The binder studied here, a nanobody, covers a largely helical face of a bacterial plasmid stabilization protein. Hydrophobic side chains lie there among acidic ones, with a connecting loop at one edge and parts of the strands at another. Every effect on binding described below is computed, as is every structure, and none has been measured.

The target sequence is: MNRSFRPEPEASVELEHAALWYEHERPGLGAEFLDAIDATLDRIAQWPDAAPRVGGLPSDVPARRAPVSGFPYHIAYLVMPAAIRILAFAHDNREPGYWFSRVKG

The starting nanobody sequence is: EVQLQESGGGLVQAGGSLRLSCAASGSTISDNSMGWYRQAPGKQREVVAVINSSGSAPYVDSVKGRFTISRDNAKNTVYLQMNSLKPEDTAVYYCNVLLPGLSLGGEWGKGTLVTVSS

Structure prediction before any mutation:
């Protein structure tokens, strides 16, 4: 099954702000962060059911989280028949579940 | 899959302006976050500006207030308006998709060279 990614608006903002924050820390680091994100999305596309489930959501909302190698981030996502919704690009230190309301989209 | 073609670069005097274009073909980019990057000789590629599908556009500090990223979804094109150019802005400029799908097999284009003379 060939699925496209569908990022939530809030997730897109998170990605953009993180990339620019890393770029400010060191020239080129934002680009490295985005490369790590791409690698994680590639793994999600290949094995959408491999990442751990996110706890604390209703049983009919089987969202998963995938760690971003080399950065303190993970991608929260939900597999749909024709798409993979990206719910969050979440920093590992943020309150778990801060993005849960996005599942209603 | 999407193909991206950068254009609009050239030689310009410091203080001048250029508008870069990133035309997409093969797929619609209206739902994608897009970014402009640059790479100067001997340096890492760096992010310059990003724009999401709703038009929100954050920038790195070094270009904030001077560069404006925009999109025209009817033309399937993203732009970078560069004003008050400095010699430090000299680089090859590239566009690419930040999210999603297309980055799984996408390649960087040739870019467009911007040279800012003092």
């Amino acid at each position: 099954m060939n699925r496209s990614f569908r990022p939530e608006p809030e997730a897109s903002v998170e990605l953009e702000h993180a990339a620019l924050w890393y770029e400010h820390e060191r020239p080129g680091l934002g680009a490295e962060f985005l490369d790590a994100i791409d690698a994680t999305l590639d793994r999600i596309a290949q094995w959408p059911d491999a990442a751990p489930r996110v706890g604390g959501l209703p049983s009919d909302v089987p969202a998963r989280r995938a760690p971003v190698s080399g950065f303190p981030y993970h991608i929260a996502y939900l597999v749909m028949p024709a798409a993979i919704r990206i719910l969050a690009f979440a920093h590992d230190n943020r309150e778990p579940g801060y993005w849960f309301s996005r599942v209603k989209g | 899959e999407v193909q991206l073609q950068e254009s609009g670069g050239g030689l310009v005097q410091a203080g001048g302006s250029l508008r870069l274009s990133c035309a997409a073909s093969g797929s619609t980019i209206s739902d994608n976050s897009m970014g402009w990057y640059r790479q100067a000789p001997g340096k890492q590629r760096e992010v310059v500006a990003v724009i999401n599908s709703s038009g929100s556009a954050p920038y790195v500090d070094s270009v904030k207030g001077r560069f404006t990223i925009s999109r025209d979804n009817a033309k399937n094109t993203v732009y970078l308006q560069m004003n008050s150019l400095k010699p430090e802005d000299t680089a090859v400029y590239y566009c690419n998709v930040l999210l999603p799908g297309l980055s799984l097999g996408g390649e960087w284009g040739k870019g467009t060279l911007v040279t800012v003379s003092s």

Residues are numbered sequentially along each chain, not by an antibody scheme, and all mutations are in the binder. At the outset, the binder's Leu98 and Leu99, in CDR3, share a patch made of target Pro7, Leu15, Glu16 and Phe89. Its Ser33, in CDR1, hydrogen bonds to target Glu16, while Val50 and Pro58, in CDR2, rest on target Leu20. The framework, including Tyr37, Gln44, Val47 and Asp61, covers the target from Glu23 to Leu34.

The first variant mutates proline 58 to asparagine and proline 100 to arginine, and its predicted affinity is much higher than that of the starting design. Pro100, in CDR3, has no steady contact, whereas Arg100 forms salt bridges with target Asp35 and Asp38 and a backbone hydrogen bond to the latter. Asn58 lies on target Leu20 as the proline did. Charge pairing is the likeliest source of the gain, although the mutations are not separated. This variant becomes the running best.

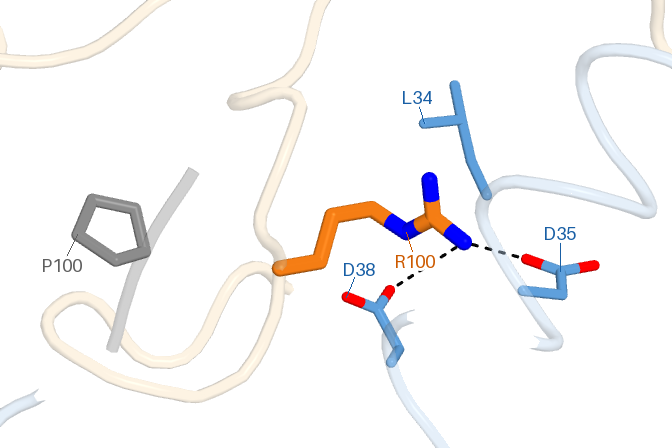
Proline 100 to arginine near target Leu34, Asp35 and Asp38, with the old binder laid onto the new pose, the old side chain gray, the new one orange and target residues blue. The close-ups each come from a single predicted structure, whose polar contacts are dashed; a bond that most other predictions lack is treated as absent in the text.

Mutating asparagine 52 to serine and serine 103 to phenylalanine gives a higher predicted affinity. Position 52, in CDR2, only grazes target Glu16 before and after, and Phe103, in CDR3, finds no lasting partner. The cause may be indirect, since the binder's Leu98 now also reaches target Leu34. Both mutations are carried forward.

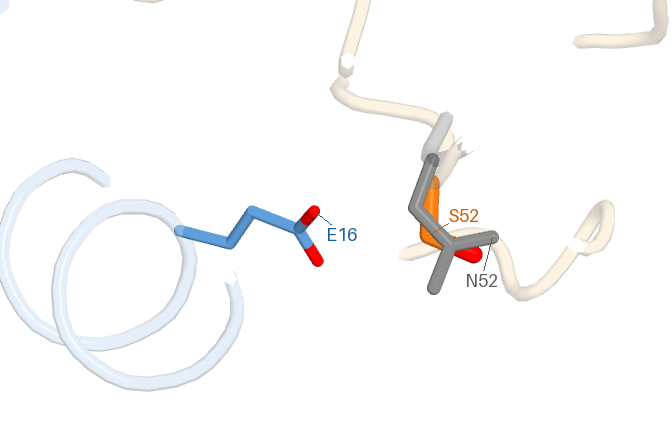
Asparagine 52 to serine, beside target Glu16.

With leucine 98 to valine and arginine 100 to serine, predicted affinity is far lower than for the running best. The shorter valine keeps target Leu15 and Leu34 but no longer reaches Glu16. Serine still hydrogen bonds to target Asp38, but a neutral hydroxyl cannot replace the salt bridges. Either loss could be responsible, and neither mutation is kept.

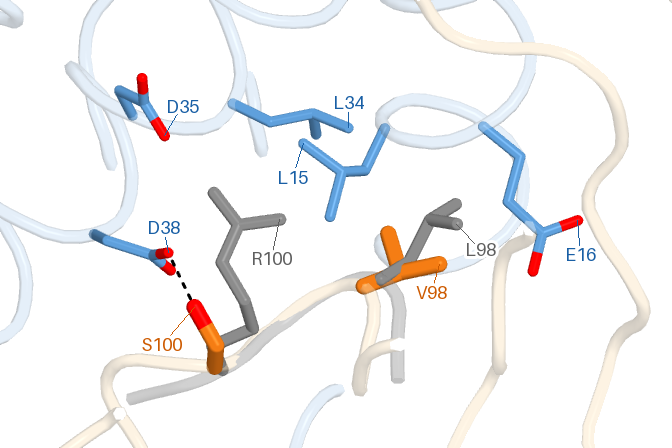
Leucine 98 to valine and arginine 100 to serine, with target Leu15, Glu16, Leu34, Asp35 and Asp38.

Glycine 101 to leucine and leucine 104 to proline, both in CDR3, leave predicted affinity about the same. Position 101 trades a backbone hydrogen bond to target Asp38 for packing against Leu41 and Asp42, perhaps an even exchange. Position 104 gives up only a glancing contact with target Asn2. The running best is unchanged.

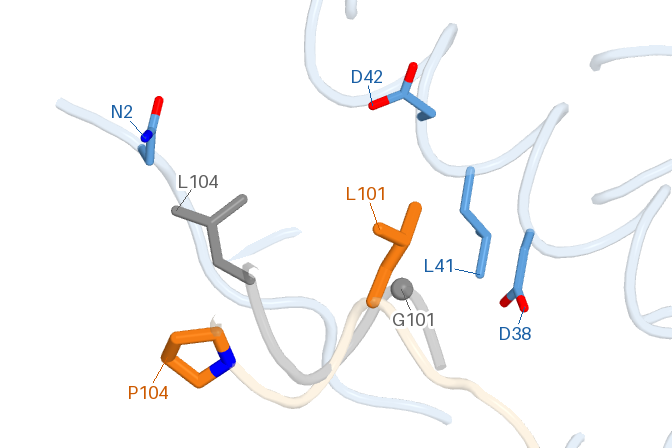
Glycine 101 to leucine and leucine 104 to proline, with target Asn2, Asp38, Leu41 and Asp42.

The next variant combines tyrosine 59 to isoleucine with leucine 98 to histidine and has a much lower predicted affinity. His98 retains target Leu15 and Glu16 but loses Leu34, and its polar ring probably suits these leucine neighbours poorly. Ile59, in CDR2, loses the tyrosine's faint touch on target Leu20, and some framework packing also disappears. The pair is discarded.

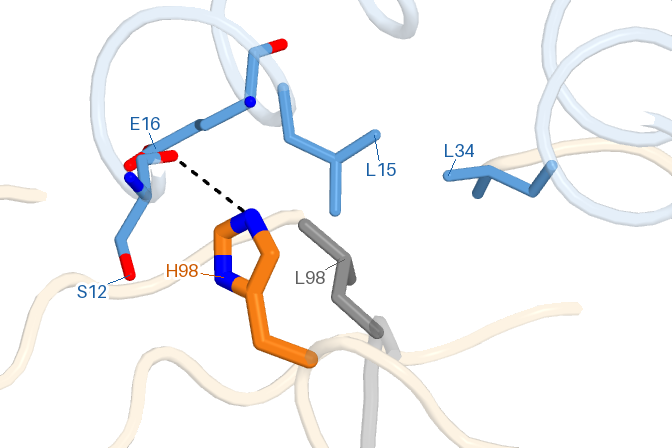
Leucine 98 to histidine among target Ser12, Leu15, Glu16 and Leu34.

Valine 50 to tyrosine, together with arginine 100 to methionine, makes predicted affinity sharply lower. Tyr50 extends beyond target Leu20 to Glu16, Ala19 and Leu34, while Met100 keeps the packing and backbone hydrogen bond at target Asp38 without the salt bridges. The larger ring evidently does not make up for the missing charge and may itself crowd the interface, so the variant is dropped.

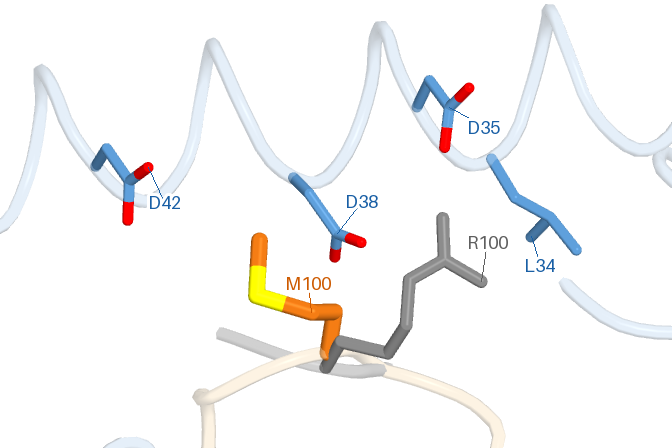
Arginine 100 to methionine, near target Leu34, Asp35, Asp38 and Asp42.

For serine 33 to asparagine with leucine 98 to lysine, predicted affinity is far lower. The complex cannot be modelled reliably, so the new contacts are unknown. Plausibly, asparagine disturbs the serine's hydrogen bond to target Glu16, or lysine puts a charge against target Leu15 and Leu34. The running best stands.

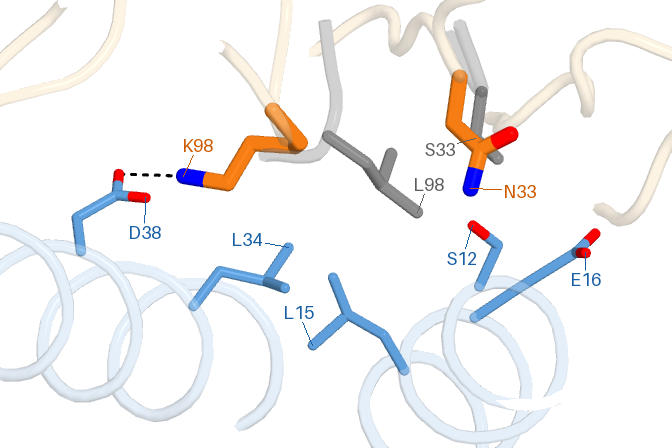
Serine 33 to asparagine and leucine 98 to lysine, with target Ser12, Leu15, Glu16, Leu34 and Asp38.

Pairing serine 52 to alanine with leucine 98 to tyrosine results in much lower predicted affinity. Ala52, like the serine, hardly meets target Glu16. Tyr98 gains target Ala19 and a hydrogen bond to the Glu16 backbone but leaves Leu15, and the binder's Val47 lifts off target Gly30 and Ala31. This suggests that the ring is accommodated at a cost elsewhere, and the pair is not retained.

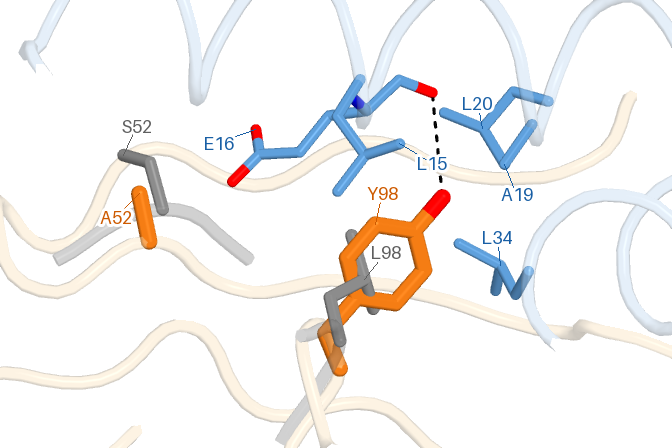
Serine 52 to alanine and leucine 98 to tyrosine, with target Leu15, Glu16, Ala19, Leu20 and Leu34.

When asparagine 32 to tyrosine accompanies serine 52 to glycine, predicted affinity is higher. Position 32, in CDR1, has no steady contact in either form, and Gly52 remains marginal to target Glu16. The binder's Val50 regains packing on that glutamate, but it has also done so in variants that were set aside, so the contacts leave the gain largely unexplained. This variant is the new running best.

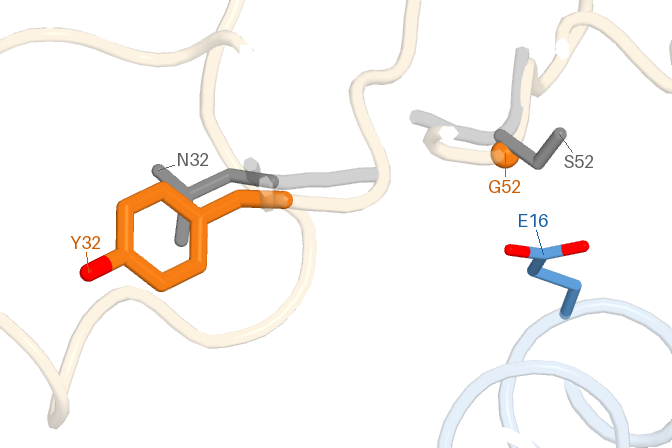
Asparagine 32 to tyrosine and serine 52 to glycine, with target Glu16.

Valine 50 to isoleucine with tyrosine 59 to arginine yields a lower predicted affinity. Ile50 covers target Glu16 and Leu20 just as valine does, and Arg59 skims target Leu20 while losing a slight contact with His24. These small differences offer no clear explanation. Val50 and Tyr59 stay.

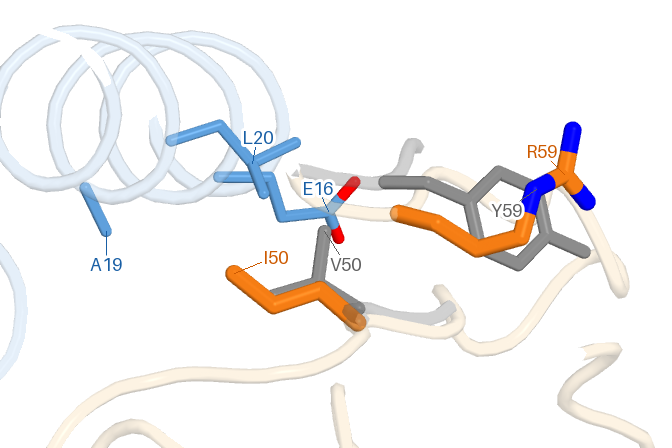
Valine 50 to isoleucine and tyrosine 59 to arginine, with target Glu16, Ala19 and Leu20.

Glycine 52 to asparagine and asparagine 58 to proline restore two starting residues, and predicted affinity is far lower. Their own contacts with target Glu16 and Leu20 look unchanged, though the binder's Asp61 loses its backbone hydrogen bond to target His24. The shape or flexibility of CDR2 may therefore matter in a way that its contacts do not show. The reversions are rejected.

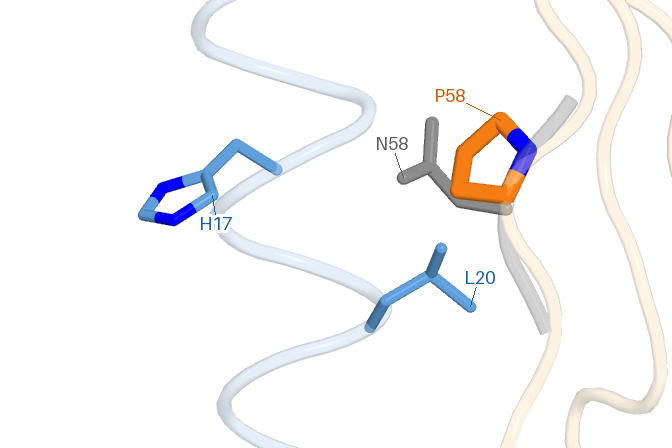
Asparagine 58 to proline, beside target His17 and Leu20.

A variant carrying valine 50 to tyrosine and arginine 100 to histidine has a much lower predicted affinity. No dependable binding arrangement emerges, which leaves the reason uncertain. Histidine is shorter than arginine and mostly neutral, a poor substitute opposite target Asp35 and Asp38, and tyrosine may be too bulky for the valine's place against target Glu16 and Leu20. Neither is adopted.

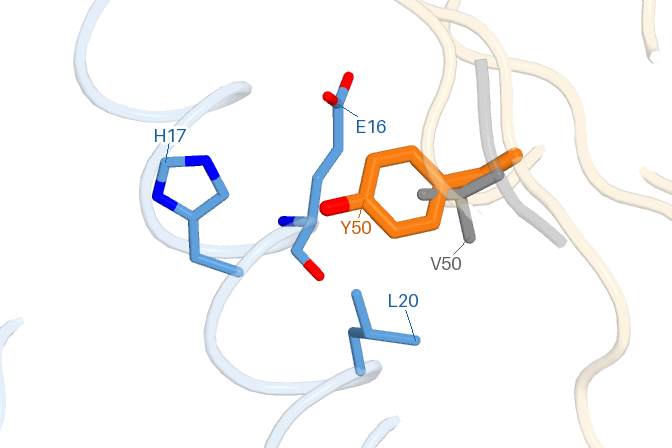
Valine 50 to tyrosine, near target Glu16, His17 and Leu20.

After leucine 98 to tyrosine and leucine 102 to glutamate, predicted affinity is considerably lower. Here Tyr98 keeps all the leucine's partners and adds target Ala19, but Glu102, in CDR3, largely withdraws from target Phe5. A carboxylate is an unpromising replacement for leucine against an aromatic ring, although the tyrosine's bulk could also contribute. Both leucines remain.

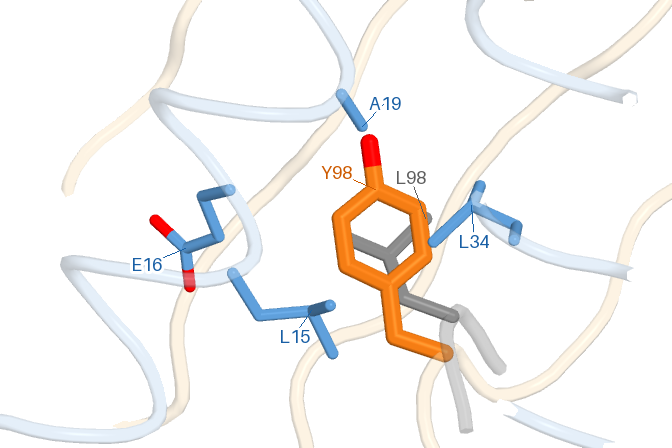
Leucine 98 to tyrosine among target Leu15, Glu16, Ala19 and Leu34.

Combining asparagine 58 to phenylalanine with arginine 100 to proline leaves predicted affinity far lower. The binder shifts on the target: Pro100 makes none of the arginine's bonds to target Asp35 and Asp38 and merely brushes Glu16, while Phe58 scarcely reaches target Leu20. Proline has neither a charge nor a backbone NH, so the arginine's anchoring role is probably lost. The running best is retained.

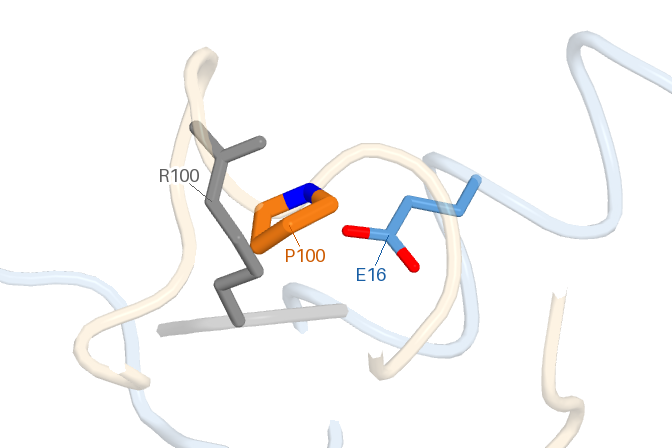
Arginine 100 to proline near target Glu16, with the old binder laid onto the new pose.

Leucine 98 to glutamine and arginine 100 to methionine give a much lower predicted affinity. The polar Gln98 keeps only a trace of contact with target Leu15, and the uncharged Met100 only a trace with target Asp38. CDR3 appears to lose both its hydrophobic and its electrostatic hold, and the variant goes no further.

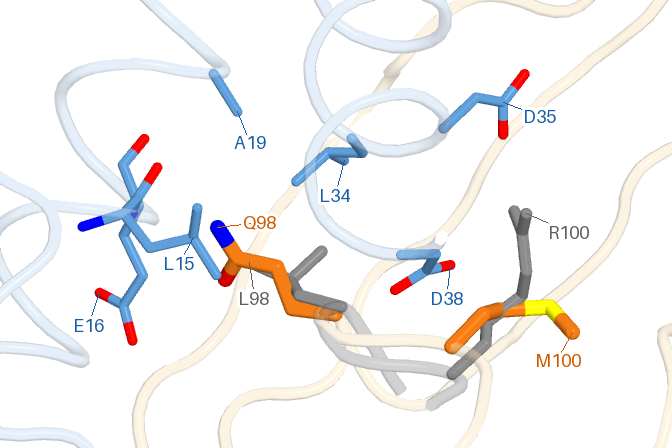
Leucine 98 to glutamine and arginine 100 to methionine, with target Leu15, Glu16, Leu34, Asp35 and Asp38.

With glycine 52 to asparagine and phenylalanine 103 to leucine, predicted affinity is far lower. Neither position engages the target appreciably before or after, yet the binder's Leu98 loses target Leu15 and its Leu99 loses target Pro7. An indirect effect on loop conformation is possible. Both returns to Asn52 have now fared badly, though neither isolates it, and Gly52 and Phe103 are kept.

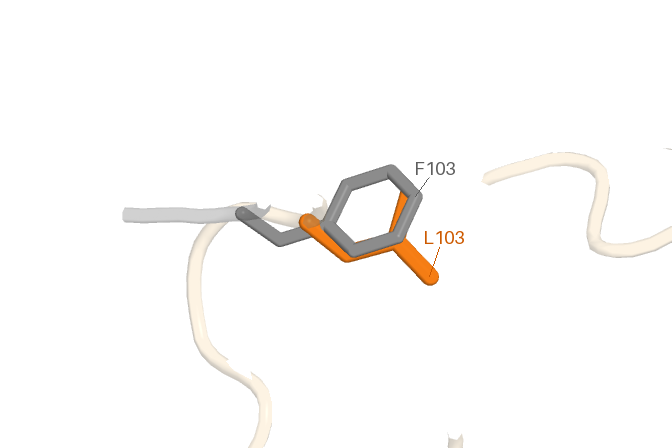
Phenylalanine 103 to leucine, with no target residue close enough to be drawn.

Asparagine 58 to tyrosine with leucine 104 to glutamate leaves predicted affinity essentially unchanged. Tyr58 keeps target Leu20, adds Glu16 and hydrogen bonds to His17, while Glu104 turns a faint contact with target Met1 into a hydrogen bond to its backbone. These gains may be offset by the binder's Asp61 loosening its hold on target His24. The pair is not carried forward.

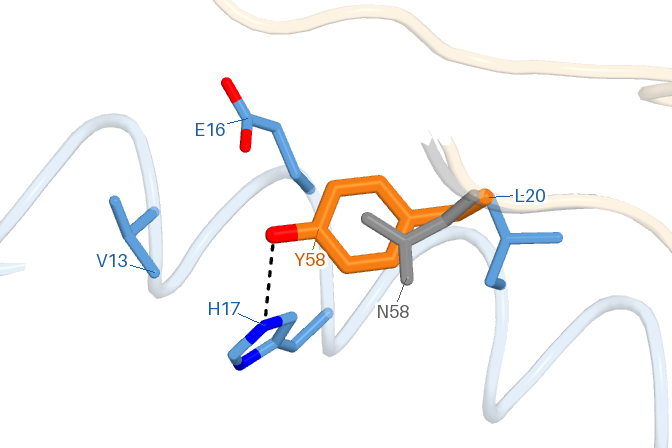
Asparagine 58 to tyrosine, with target Val13, Glu16, His17 and Leu20.

Mutating tyrosine 59 to histidine and leucine 98 to phenylalanine makes predicted affinity much lower. Phe98 packs on target Leu15, Glu16 and Leu34, as leucine does, and on Ala19 too, while His59 loses a slight contact with target His24. Since phenylalanine is fully hydrophobic, shape may matter at position 98 as well as polarity, though His59 could share the blame. The variant is set aside.

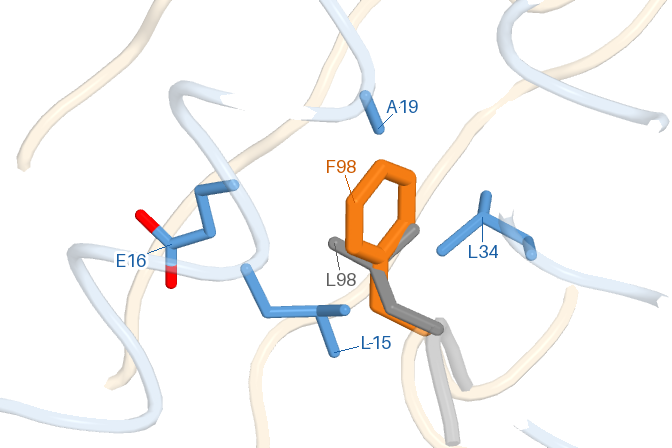
Leucine 98 to phenylalanine among target Leu15, Glu16, Ala19 and Leu34.

For serine 33 to threonine with leucine 104 to aspartate, predicted affinity is far lower. Thr33 preserves the serine's hydrogen bond and packing with target Glu16, and position 104 only swaps a weak contact with target Met1 for one with Asn2. The contacts do not account for so large a loss, and neither mutation is kept.

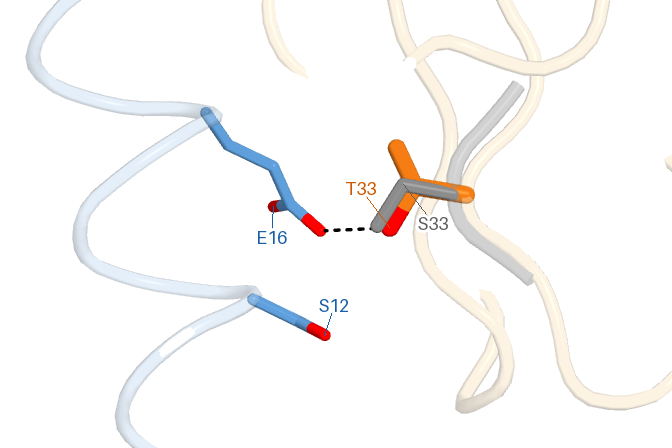
Serine 33 to threonine, beside target Ser12 and Glu16.

The best design overall is thus the variant that introduced Tyr32 and Gly52, which also inherits Asn58, Arg100 and Phe103. Its interface is modelled with confidence, and its predicted affinity is much higher than that of the starting nanobody.

Its sequence is: EVQLQESGGGLVQAGGSLRLSCAASGSTISDYSMGWYRQAPGKQREVVAVIGSSGSANYVDSVKGRFTISRDNAKNTVYLQMNSLKPEDTAVYYCNVLLRGLFLGGEWGKGTLVTVSS

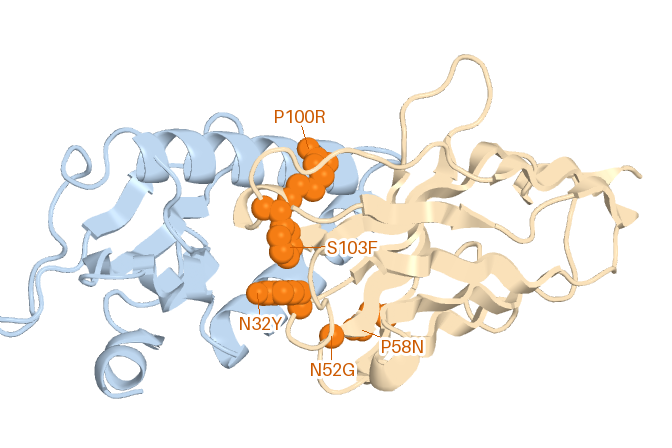
The whole final complex, with the target pale blue, the binder pale orange and the side chains that differ from the start as orange spheres.

The predictions favor a binder whose CDR3 places a long, positive side chain, Arg100, against target Asp35 and Asp38, and a medium-sized aliphatic one, Leu98, against target Leu15, Glu16 and Leu34. Every variant that replaces either residue has much lower predicted affinity, although each also carries a second mutation. Leu99 and Leu102 continue the hydrophobic surface over target Pro7, Phe89 and Phe5. Around target Glu16 and Leu20, the preference is for compact binder residues: Ser33 as a hydrogen bond partner, Val50 for packing and glycine at position 52. The framework completes the interface, with Tyr37 on target Leu34, Gln44 bonded to target Arg26 and Glu32, Val47 on target Glu23 and Asp61 on target His24, though these positions were never varied.

The same predictions argue against removing the charge at position 100, putting shorter, polar or aromatic residues at 98, enlarging 33 or 50, and returning to asparagine at 52. Positions 58, 101 and 104 tolerate some substitutions, but on this target additional contacts do not in themselves bring higher predicted affinity.